The target is a cupin domain-containing protein from Pseudomonadota.

Target sequence: MKLVMLSQDTVEASEPFLPAQEKIVSGHPQQQVWQHYSNQGRVFHAGVWQSDIGKWNVNYTEEEYCHILEGVSVVTDTFGTSTILKVGDHFVVPAGFNGTWEVVEPTKKIYVVYEESVAES

Starting binder, a nanobody numbered sequentially along its chain: QVQLQESGGGLVQAGGSLRLSCAKSGRTSYIHAMGWFRQAPGKEREFVAAIRLGRGSTNYADSVKGRFTILRDKGMNTAYLQMNSLEPEDTAVYYCAARPYPESSTDDFAFWGQGTQVTVSS

In silico complex, binder last:
């Protein structure tokens, strides 16, 4: 196994896409991803994400680590608390987070996503 | 380019069953979930079911729980919707959808098929 570099342009970008129309609050937050790594079970993923200016509703169901590479975003939770996210900020969006993500300046981030196992019942 | 092709729609009597299929093709390595939505005449498109391609976790709208089952093949290229105990209210165009990473919600799908008609007669 070799190291996978997330800072190199070694994968093709996705097609551009938008959040679902009913989730968009404002703007035209067109997005792309560069999917650098997925494990064999496809439950652990790492790459780069980019979005144009816009605001949309978010409802996270997976654990996500983020590191902001470019731009400015504001994430607001359902309690009304806003966090300004700038270059160099790194954080976790835990599964169960609800709120809005607003891109104020076109934003690019490293992401790491983990889908936790559901206990068998 | 991500391409989604639905099949299996049609006309069925109330109480009957149908199985919808959706095959994804093209550059799909960044697609991590597939799902189904439906739109009845004069109504907004609504979520029906989704499945994560990795662990196979599923999620359903309350209106279809216990009657519909979403499945995927082991190759992770096809999602199925098994619809049992169909009611006239299930009449709609059914759309396959796909979700890339990273994503802010399991019901926030970005790529869509053309839809397949399901009609349930009383």
């Amino acid at each position: 196994m070799k190291l996978v570099m997330l800072s190199q342009d070694t994968v093709e970008a996705s097609e551009p896409f938008l959040p679902a129309q009913e989730k968009i609050v404002s703007g035209h937050p067109q997005q792309q991803v560069w999917q650098h790594y997925s494990n064999q079970g496809r439950v652990f993923h790492a790459g780069v994400w980019q979005s144009d200016i816009g605001k949309w509703n978010v409802n996270y169901t997976e654990e996500e680590y983020c590191h902001i590479l470019e731009g400015v975003s504001v994430v607001t939770d359902t309690f009304g608390t806003s966090t300004i996210l700038k270059v160099g900020d790194h954080f976790v969006v835990p599964a169960g987070f609800n709120g809005t993500w607003e891109v104020v300046e076109p934003t690019k981030k490293i992401y790491v996503v983990y889908e936790e196992s559901v206990a068998e019942s | 380019q991500v391409q989604l092709q639905e099949s299996g729609g049609g006309l069925v009597q109330a109480g009957g069953s149908l199985r919808l299929s959706c095959a994804k093709s093209g550059r799909t390595s960044y697609i991590h979930a597939m799902g189904w939505f439906r739109q009845a005449p004069g109504k907004e498109r609504e979520f029906v079911a989704a499945i994560r391609l990795g662990r196979g976790s599923t999620n359903y709208a309350d209106s279809v729980k216990g009657r519909f089952t979403i499945l995927r093949d082991k190759g992770m290229n096809t999602a199925y919707l098994q619809m049992n105990s169909l009611e006239p209210e299930d009449t709609a165009v059914y759309y396959c959808a796909a979700r890339p990473y990273p994503e802010s919600s399991t019901d926030d799908f970005a790529f869509w098929g053309q839809g397949t008609q399901v009609t349930v007669s009383s």

Every structure here, like every gain, loss or tie, is a computed estimate rather than a measurement.

In the binder's CDR3 loop, Ser105 hydrogen-bonds to target Lys23 and touches Asn59, while Phe111 rests against target Glu15 and Phe17. Would S105D/F111W make the binder better?

Prediction: Probably not; it looks worse, so the starting design remains the baseline. Asp105 forms a salt bridge with Lys23 but leaves Asn59, and Trp111 keeps Phe17 while hydrogen-bonding to Glu15. The new polar contacts may not repay the lost packing.

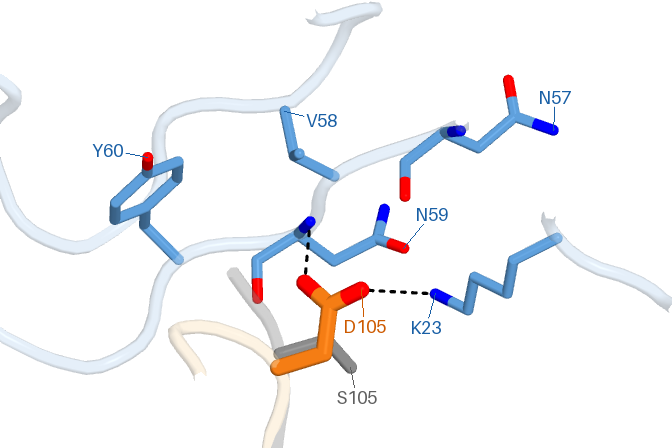
S105D beside target Lys23 and Asn59, with the old side chain gray, the new one orange and target residues blue. Throughout, dashed lines are the polar contacts of just the one model drawn; a bond that most other predictions lack is treated as absent in the text.

Binder Pro100 and Ala110 both lean on target Phe17. Which direction does binding move with P100L/A110I?

Prediction: Downward. Both larger side chains still meet Phe17 but find no new partner, while binder Arg55 and Ser57 lose hydrogen bonds to target Glu115. Extra bulk in CDR3 may unsettle CDR2.

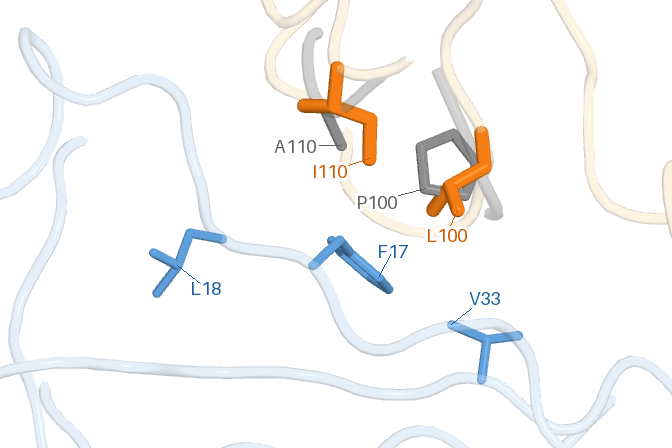
P100L/A110I with target Phe17, Leu18 and Val33.

In CDR1, the backbone of binder Ser29 hydrogen-bonds to target Arg42, while CDR3's Phe111 lies against target Glu15 and Phe17. Does S29F/F111Y leave binding intact?

Prediction: No, it impairs binding. Phe29 meets target Ser14 and Gln35, and Tyr111 bonds to the Glu15 backbone but leaves Phe17. The binder shifts, and its Tyr30 loses target Ser14 and Val33, perhaps displaced by the new ring next door.

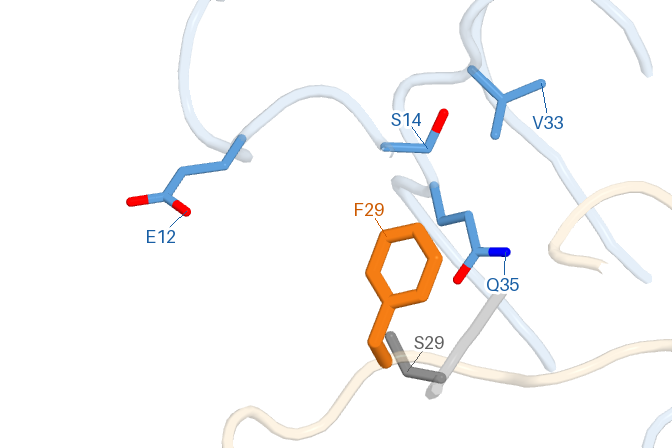
S29F with target Ser14, Val33 and Gln35.

Binder Gly54, in CDR2, grazes the target loop of Gly41, Arg42 and Val43, and Pro100 sits on target Phe17. Should the G54S/P100M mutant be considered a downgrade from the baseline?

Prediction: Yes, a large downgrade. The mutant cannot be placed reliably on the target, so there are no contacts to explain it. Glycine and proline both have unusual backbone preferences, and replacing either could reshape a loop.

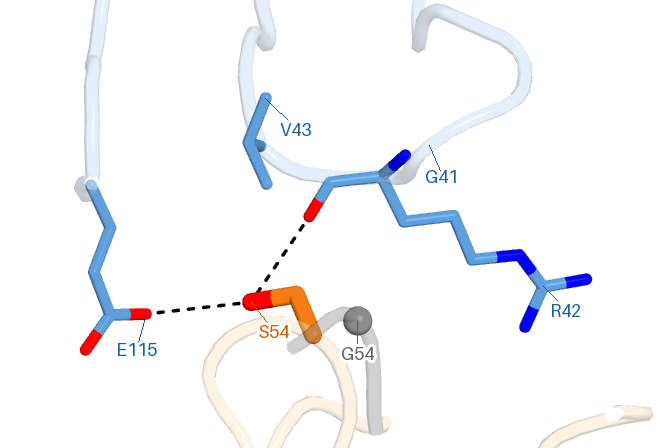
G54S with target Gly41, Arg42 and Val43.

Binder Ser104 lies against target Tyr60, their backbones hydrogen-bonded, while Phe109 only brushes target Ala20. Does S104A/F109W improve the binder's affinity?

Prediction: No, computed affinity drops. Ala104 trades Tyr60 for a backbone bond to target Lys23, and Trp109 finds no lasting partner. Losing the pairing with the target strand is a plausible cost.

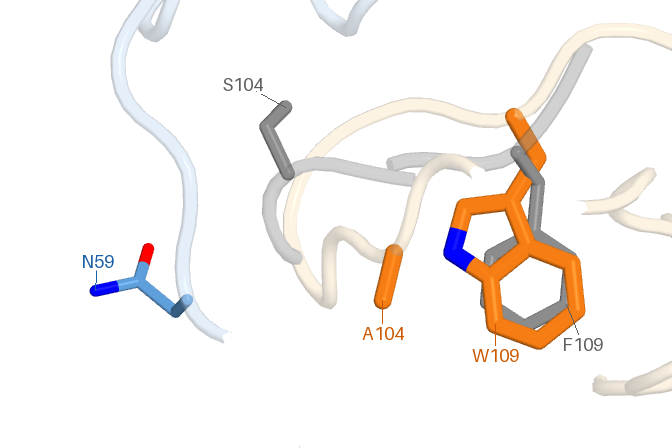
S104A/F109W near target Asn59, with the old binder overlaid on the new pose.

Binder Tyr30 covers target Ser14, Val33 and Gln35, whereas Glu103 hardly reaches target Tyr60 and Glu64. Would Y30W/E103L make the binder better?

Prediction: Probably, yes, and this mutant becomes the baseline. Trp30 keeps the tyrosine's partners and adds target Glu15, while Leu103 settles on target Phe17. Binder Arg99 also gains a salt bridge with target Glu62. A broader ring and a nonpolar replacement for an underused acid likely bury more surface, though their shares cannot be separated.

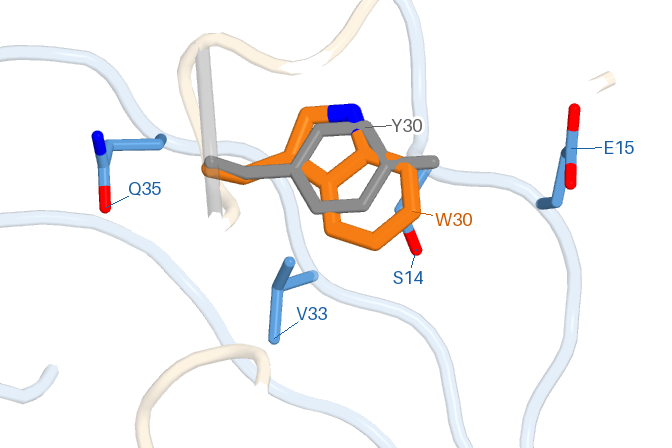
Y30W with target Ser14, Glu15, Val33 and Gln35.

Binder Pro102 nestles against target Trp49 and Tyr111, and Gly54 skims the target's Arg42 loop. Which direction does binding move with G54W/P102W?

Prediction: Sharply downward. No dependable bound arrangement emerges. Tryptophan may simply be too large for one or both sites, but there are no contacts to confirm it.

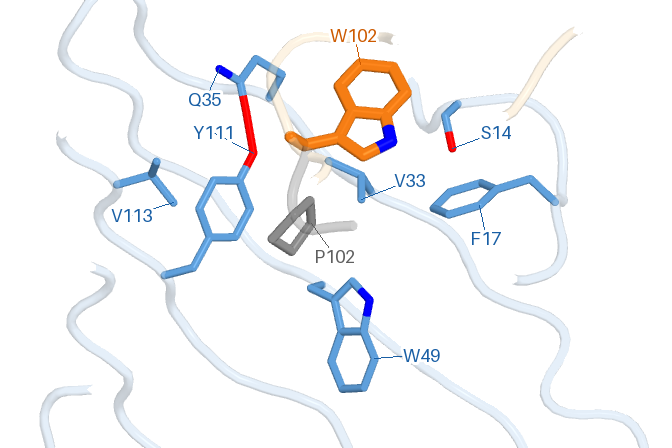
P102W with target Phe17, Trp49 and Tyr111.

Binder Arg27 forms a salt bridge with target Glu12 and bonds to the backbone of neighbouring Ala13, while Phe111 rests on target Phe17. Does R27N/F111P leave binding intact?

Prediction: No, it severely impairs binding. Asn27 scarcely reaches its old partners, Pro111 only grazes target Glu15, and the binder shifts, bringing its Asp107 near the like-charged target Glu22. Removing a charge pair and an aromatic contact together probably loosens this side of the interface.

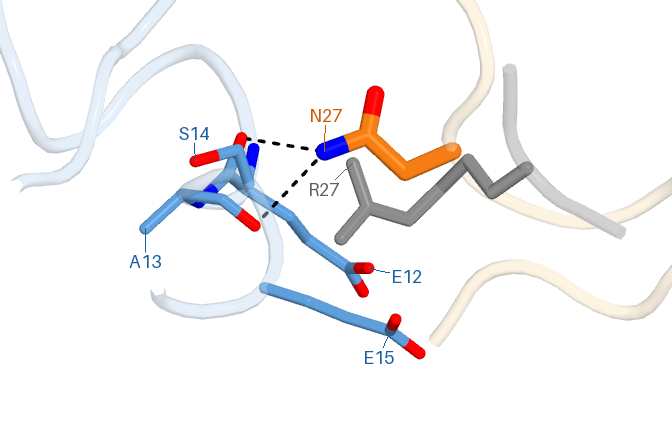
R27N with target Glu12 and Ala13.

Binder Asp108 bonds to the backbone of target Ala20 and touches Lys23, while Arg27 holds target Glu12 and Ala13. Should we count R27N/D108F as a downgrade from the baseline?

Prediction: Yes, a downgrade. Asn27 again falls short, and Phe108 exchanges the aspartate's contacts for target Phe17 and Pro19. That nonpolar packing apparently cannot make up for the polar contacts surrendered.

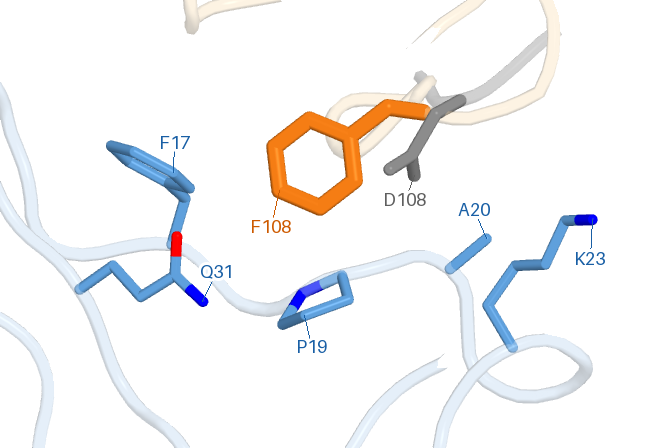
D108F with target Phe17, Pro19, Ala20 and Lys23.

Binder Arg52 hydrogen-bonds to target Thr61 and forms salt bridges with Glu62 and Glu115. Binder Tyr101 touches target His45 and Val113 and bonds to Glu62. Can you tell whether R52K/Y101Q improves affinity?

Prediction: Yes, expected affinity improves, and both mutations join the baseline. Lys52 keeps the arginine's partners, though without the Glu115 salt bridge. Gln101 hydrogen-bonds to His45 and meets target Gln35 and Tyr111. A slimmer amide may suit this partly polar patch while lysine preserves the positive charge, but either change could drive the gain.

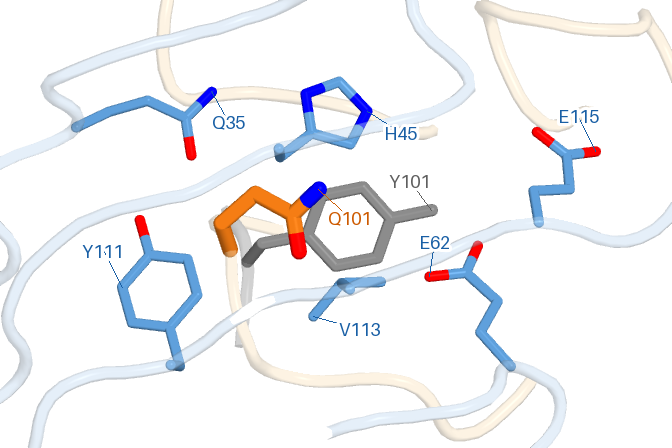
Y101Q with target Gln35, His45, Glu62 and Tyr111.

Binder Pro102 still sits against target Trp49 and Tyr111, and Thr106 touches target Thr61. Would P102G/T106E make the binder better?

Prediction: Probably, yes, and the baseline takes on both. Gly102 makes little contact, while Glu106 adds a hydrogen bond to Thr61. Binder Leu103 now reaches target Pro19 and Ser104 bonds to the target's Asn59 backbone, although Gln101 loses its bond to target His45. Freed from proline, CDR3 may settle more comfortably.

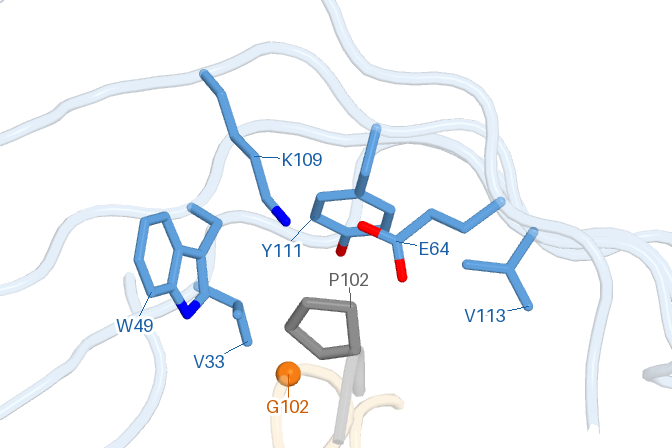
P102G with target Val33, Trp49 and Tyr111.

Binder His32 is only just in reach of target His45, while Gln101 lies against target Gln35 and Tyr111. Which direction does binding move with H32Y/Q101A?

Prediction: Downward. Tyr32 bonds to Gln35 and presses on His45, but Ala101 gives up the glutamine's partners for target Val33. Shortening residue 101 may cost more than the tyrosine returns.

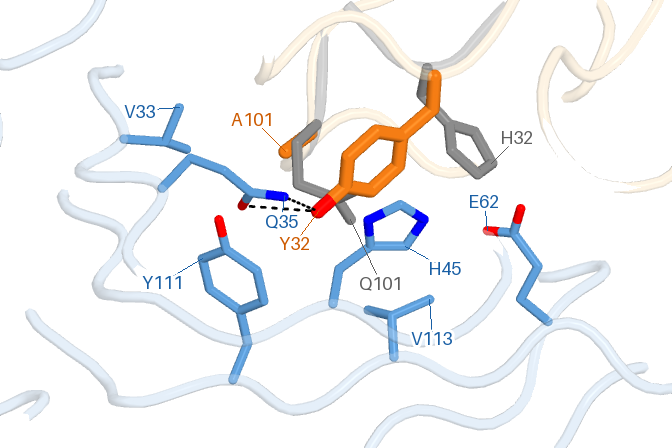
H32Y/Q101A with target Val33, Gln35, His45 and Tyr111.

Binder Gly54 lies lightly against the target's Arg42 loop and Glu115, while Ser104 touches target Tyr60 and bonds to the Asn59 backbone. Does G54S/S104G leave binding intact?

Prediction: No, it greatly impairs binding. Ser54 gains contact with Arg42 and a bond to Glu115, and Gly104 pairs with the Tyr60 backbone. Yet binder Lys52 and Arg55 lose bonds to the target's Thr61 backbone and Tyr114, respectively. Even a small side chain at 54 may distort CDR2.

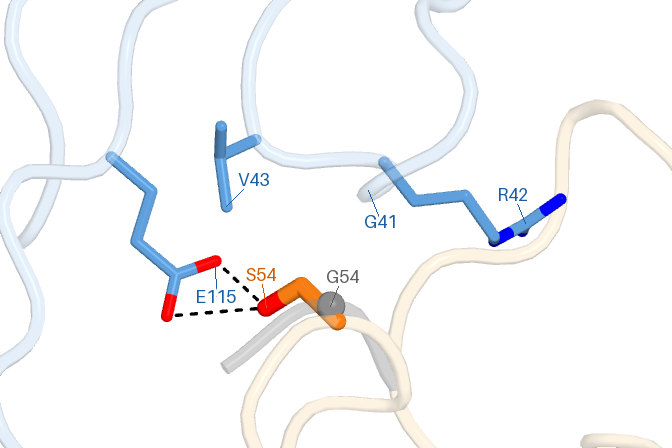
G54S with target Arg42, Val43 and Glu115.

Binder Glu106 hydrogen-bonds to target Thr61, and Phe111 spans target Glu15 and Phe17. Is the E106Q/F111L mutant a downgrade from the baseline?

Prediction: Yes, a downgrade. Gln106 touches Thr61 without bonding, Leu111 loses Phe17, and binder Gln1 loses its backbone bond to Glu15. Leucine probably lacks the reach and flat face of the ring, though the change at 106 may contribute.

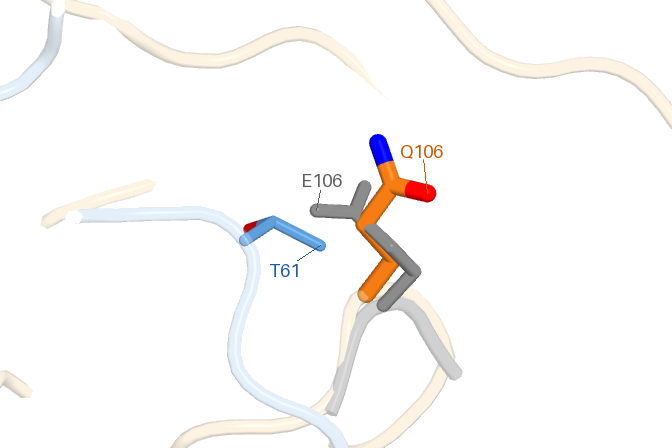
E106Q with target Thr61.

Binder Arg55 touches target Val43 and runs along the stretch from Tyr114 to Ser117, while Glu106 bonds to target Thr61. Would you say R55N/E106Y improves affinity?

Prediction: No, modelled affinity is steady, and the baseline stays. Asn55 bonds only to the target's Glu116 backbone, and Tyr106 merely brushes target Asn59. The contacts do not explain why so much can be given up so cheaply.

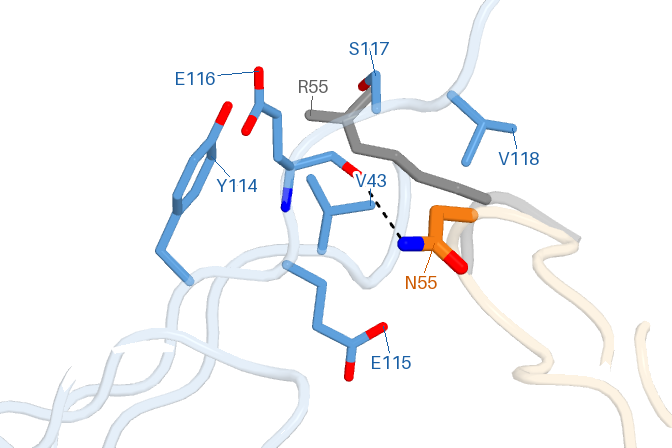
R55N with target Val43, Glu115 and Glu116.

Binder Ile31 makes glancing contact with target Arg42, and Ser105 hydrogen-bonds to the backbone and side chain of target Asn59. Would I31L/S105A make the binder better?

Prediction: Probably not; it looks unchanged, and neither mutation is kept. Ala105 touches Asn59 without bonding, while Leu31 gains a backbone bond to Arg42 as binder Ser29 loses its own. The serine bonds at 105 may be worth little more than bonds to water.

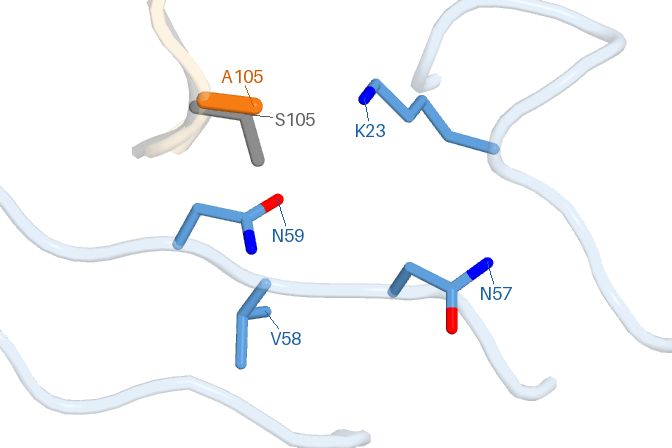
S105A with target Lys23 and Asn59.

Binder His32 sits at the fringe of target His45, and Ser105 holds target Asn59. Which direction does binding move with H32K/S105N?

Prediction: Nowhere; it stays flat, and the baseline stands. Lys32 forms a salt bridge with target Glu62, and Asn105 keeps Asn59 while adding a bond to the target's Asn57 backbone. However, binder Lys52 loses its packing against Glu62 and its bond to the target's Thr61 backbone, so gains and losses may cancel.

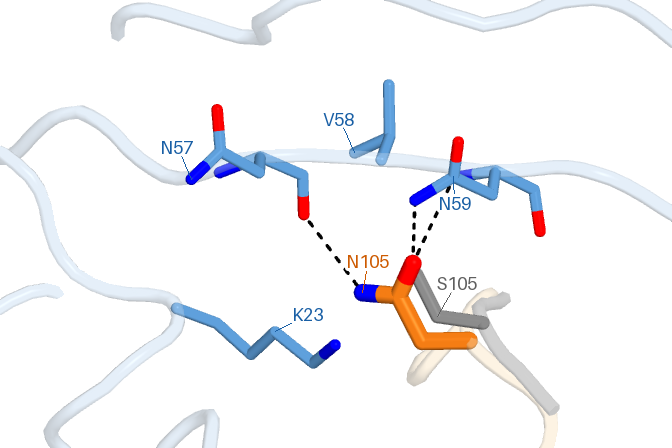
S105N with target Lys23, Asn57, Val58 and Asn59.

Binder Trp30 covers target Ser14, Glu15 and Val33, while Gly54 skirts the target's Arg42 loop. Does W30S/G54W leave binding intact?

Prediction: No, it badly impairs binding. Ser30 hardly touches the patch the ring covered. Trp54 meets target Arg42 and His45, but binder Lys52 and Arg55 again lose bonds to the target's Thr61 backbone and Tyr114. A gap at CDR1 and crowding in CDR2 could both contribute.

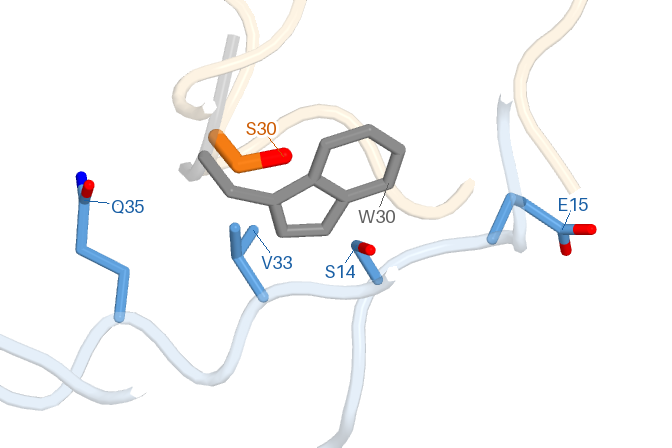
W30S with target Ser14, Glu15, Val33 and Gln35.

The best design overall carries Y30W/R52K/Y101Q/P102G/E103L/T106E. It is predicted to be far better than the start, with a confidently modelled interface.

Final sequence: QVQLQESGGGLVQAGGSLRLSCAKSGRTSWIHAMGWFRQAPGKEREFVAAIKLGRGSTNYADSVKGRFTILRDKGMNTAYLQMNSLEPEDTAVYYCAARPQGLSSEDDFAFWGQGTQVTVSS

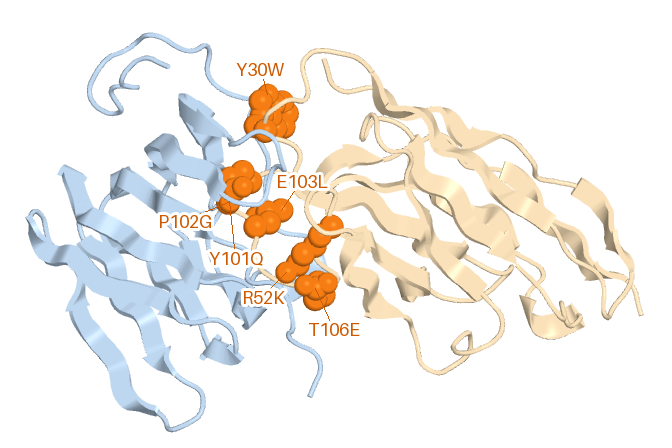
The whole final complex, with the target pale blue, the binder pale orange and side chains that differ from the start as orange spheres.

So what does this target want from a binder? Because the mutations came in pairs, preferences at single positions are inferences. The predictions favor nonpolar cover for the target's loop from Ser14 to Pro19: a broad aromatic at binder position 30, leucine at 103, and the original Pro100 and Phe111 against target Phe17. They also favor complementary charges, with binder Arg27 facing target Glu12, Lys52 facing target Glu62, and the unvaried Asp107 facing target Lys23.

Within CDR3, they favor glutamine at 101 against target Gln35 and Tyr111, glycine at 102, Ser104 along target Asn59 and Tyr60, and Asp108 beside target Ala20. Binder positions 31, 32, 55, 105 and 106 appear more tolerant.

Above all, the predictions argue against replacing binder Gly54, since every mutant that did so fares far worse. They also discourage replacing Phe111, shortening Arg27, cutting residues 30 or 101 down to small side chains, and adding bulk that wins a local contact while pulling its neighbours away from theirs.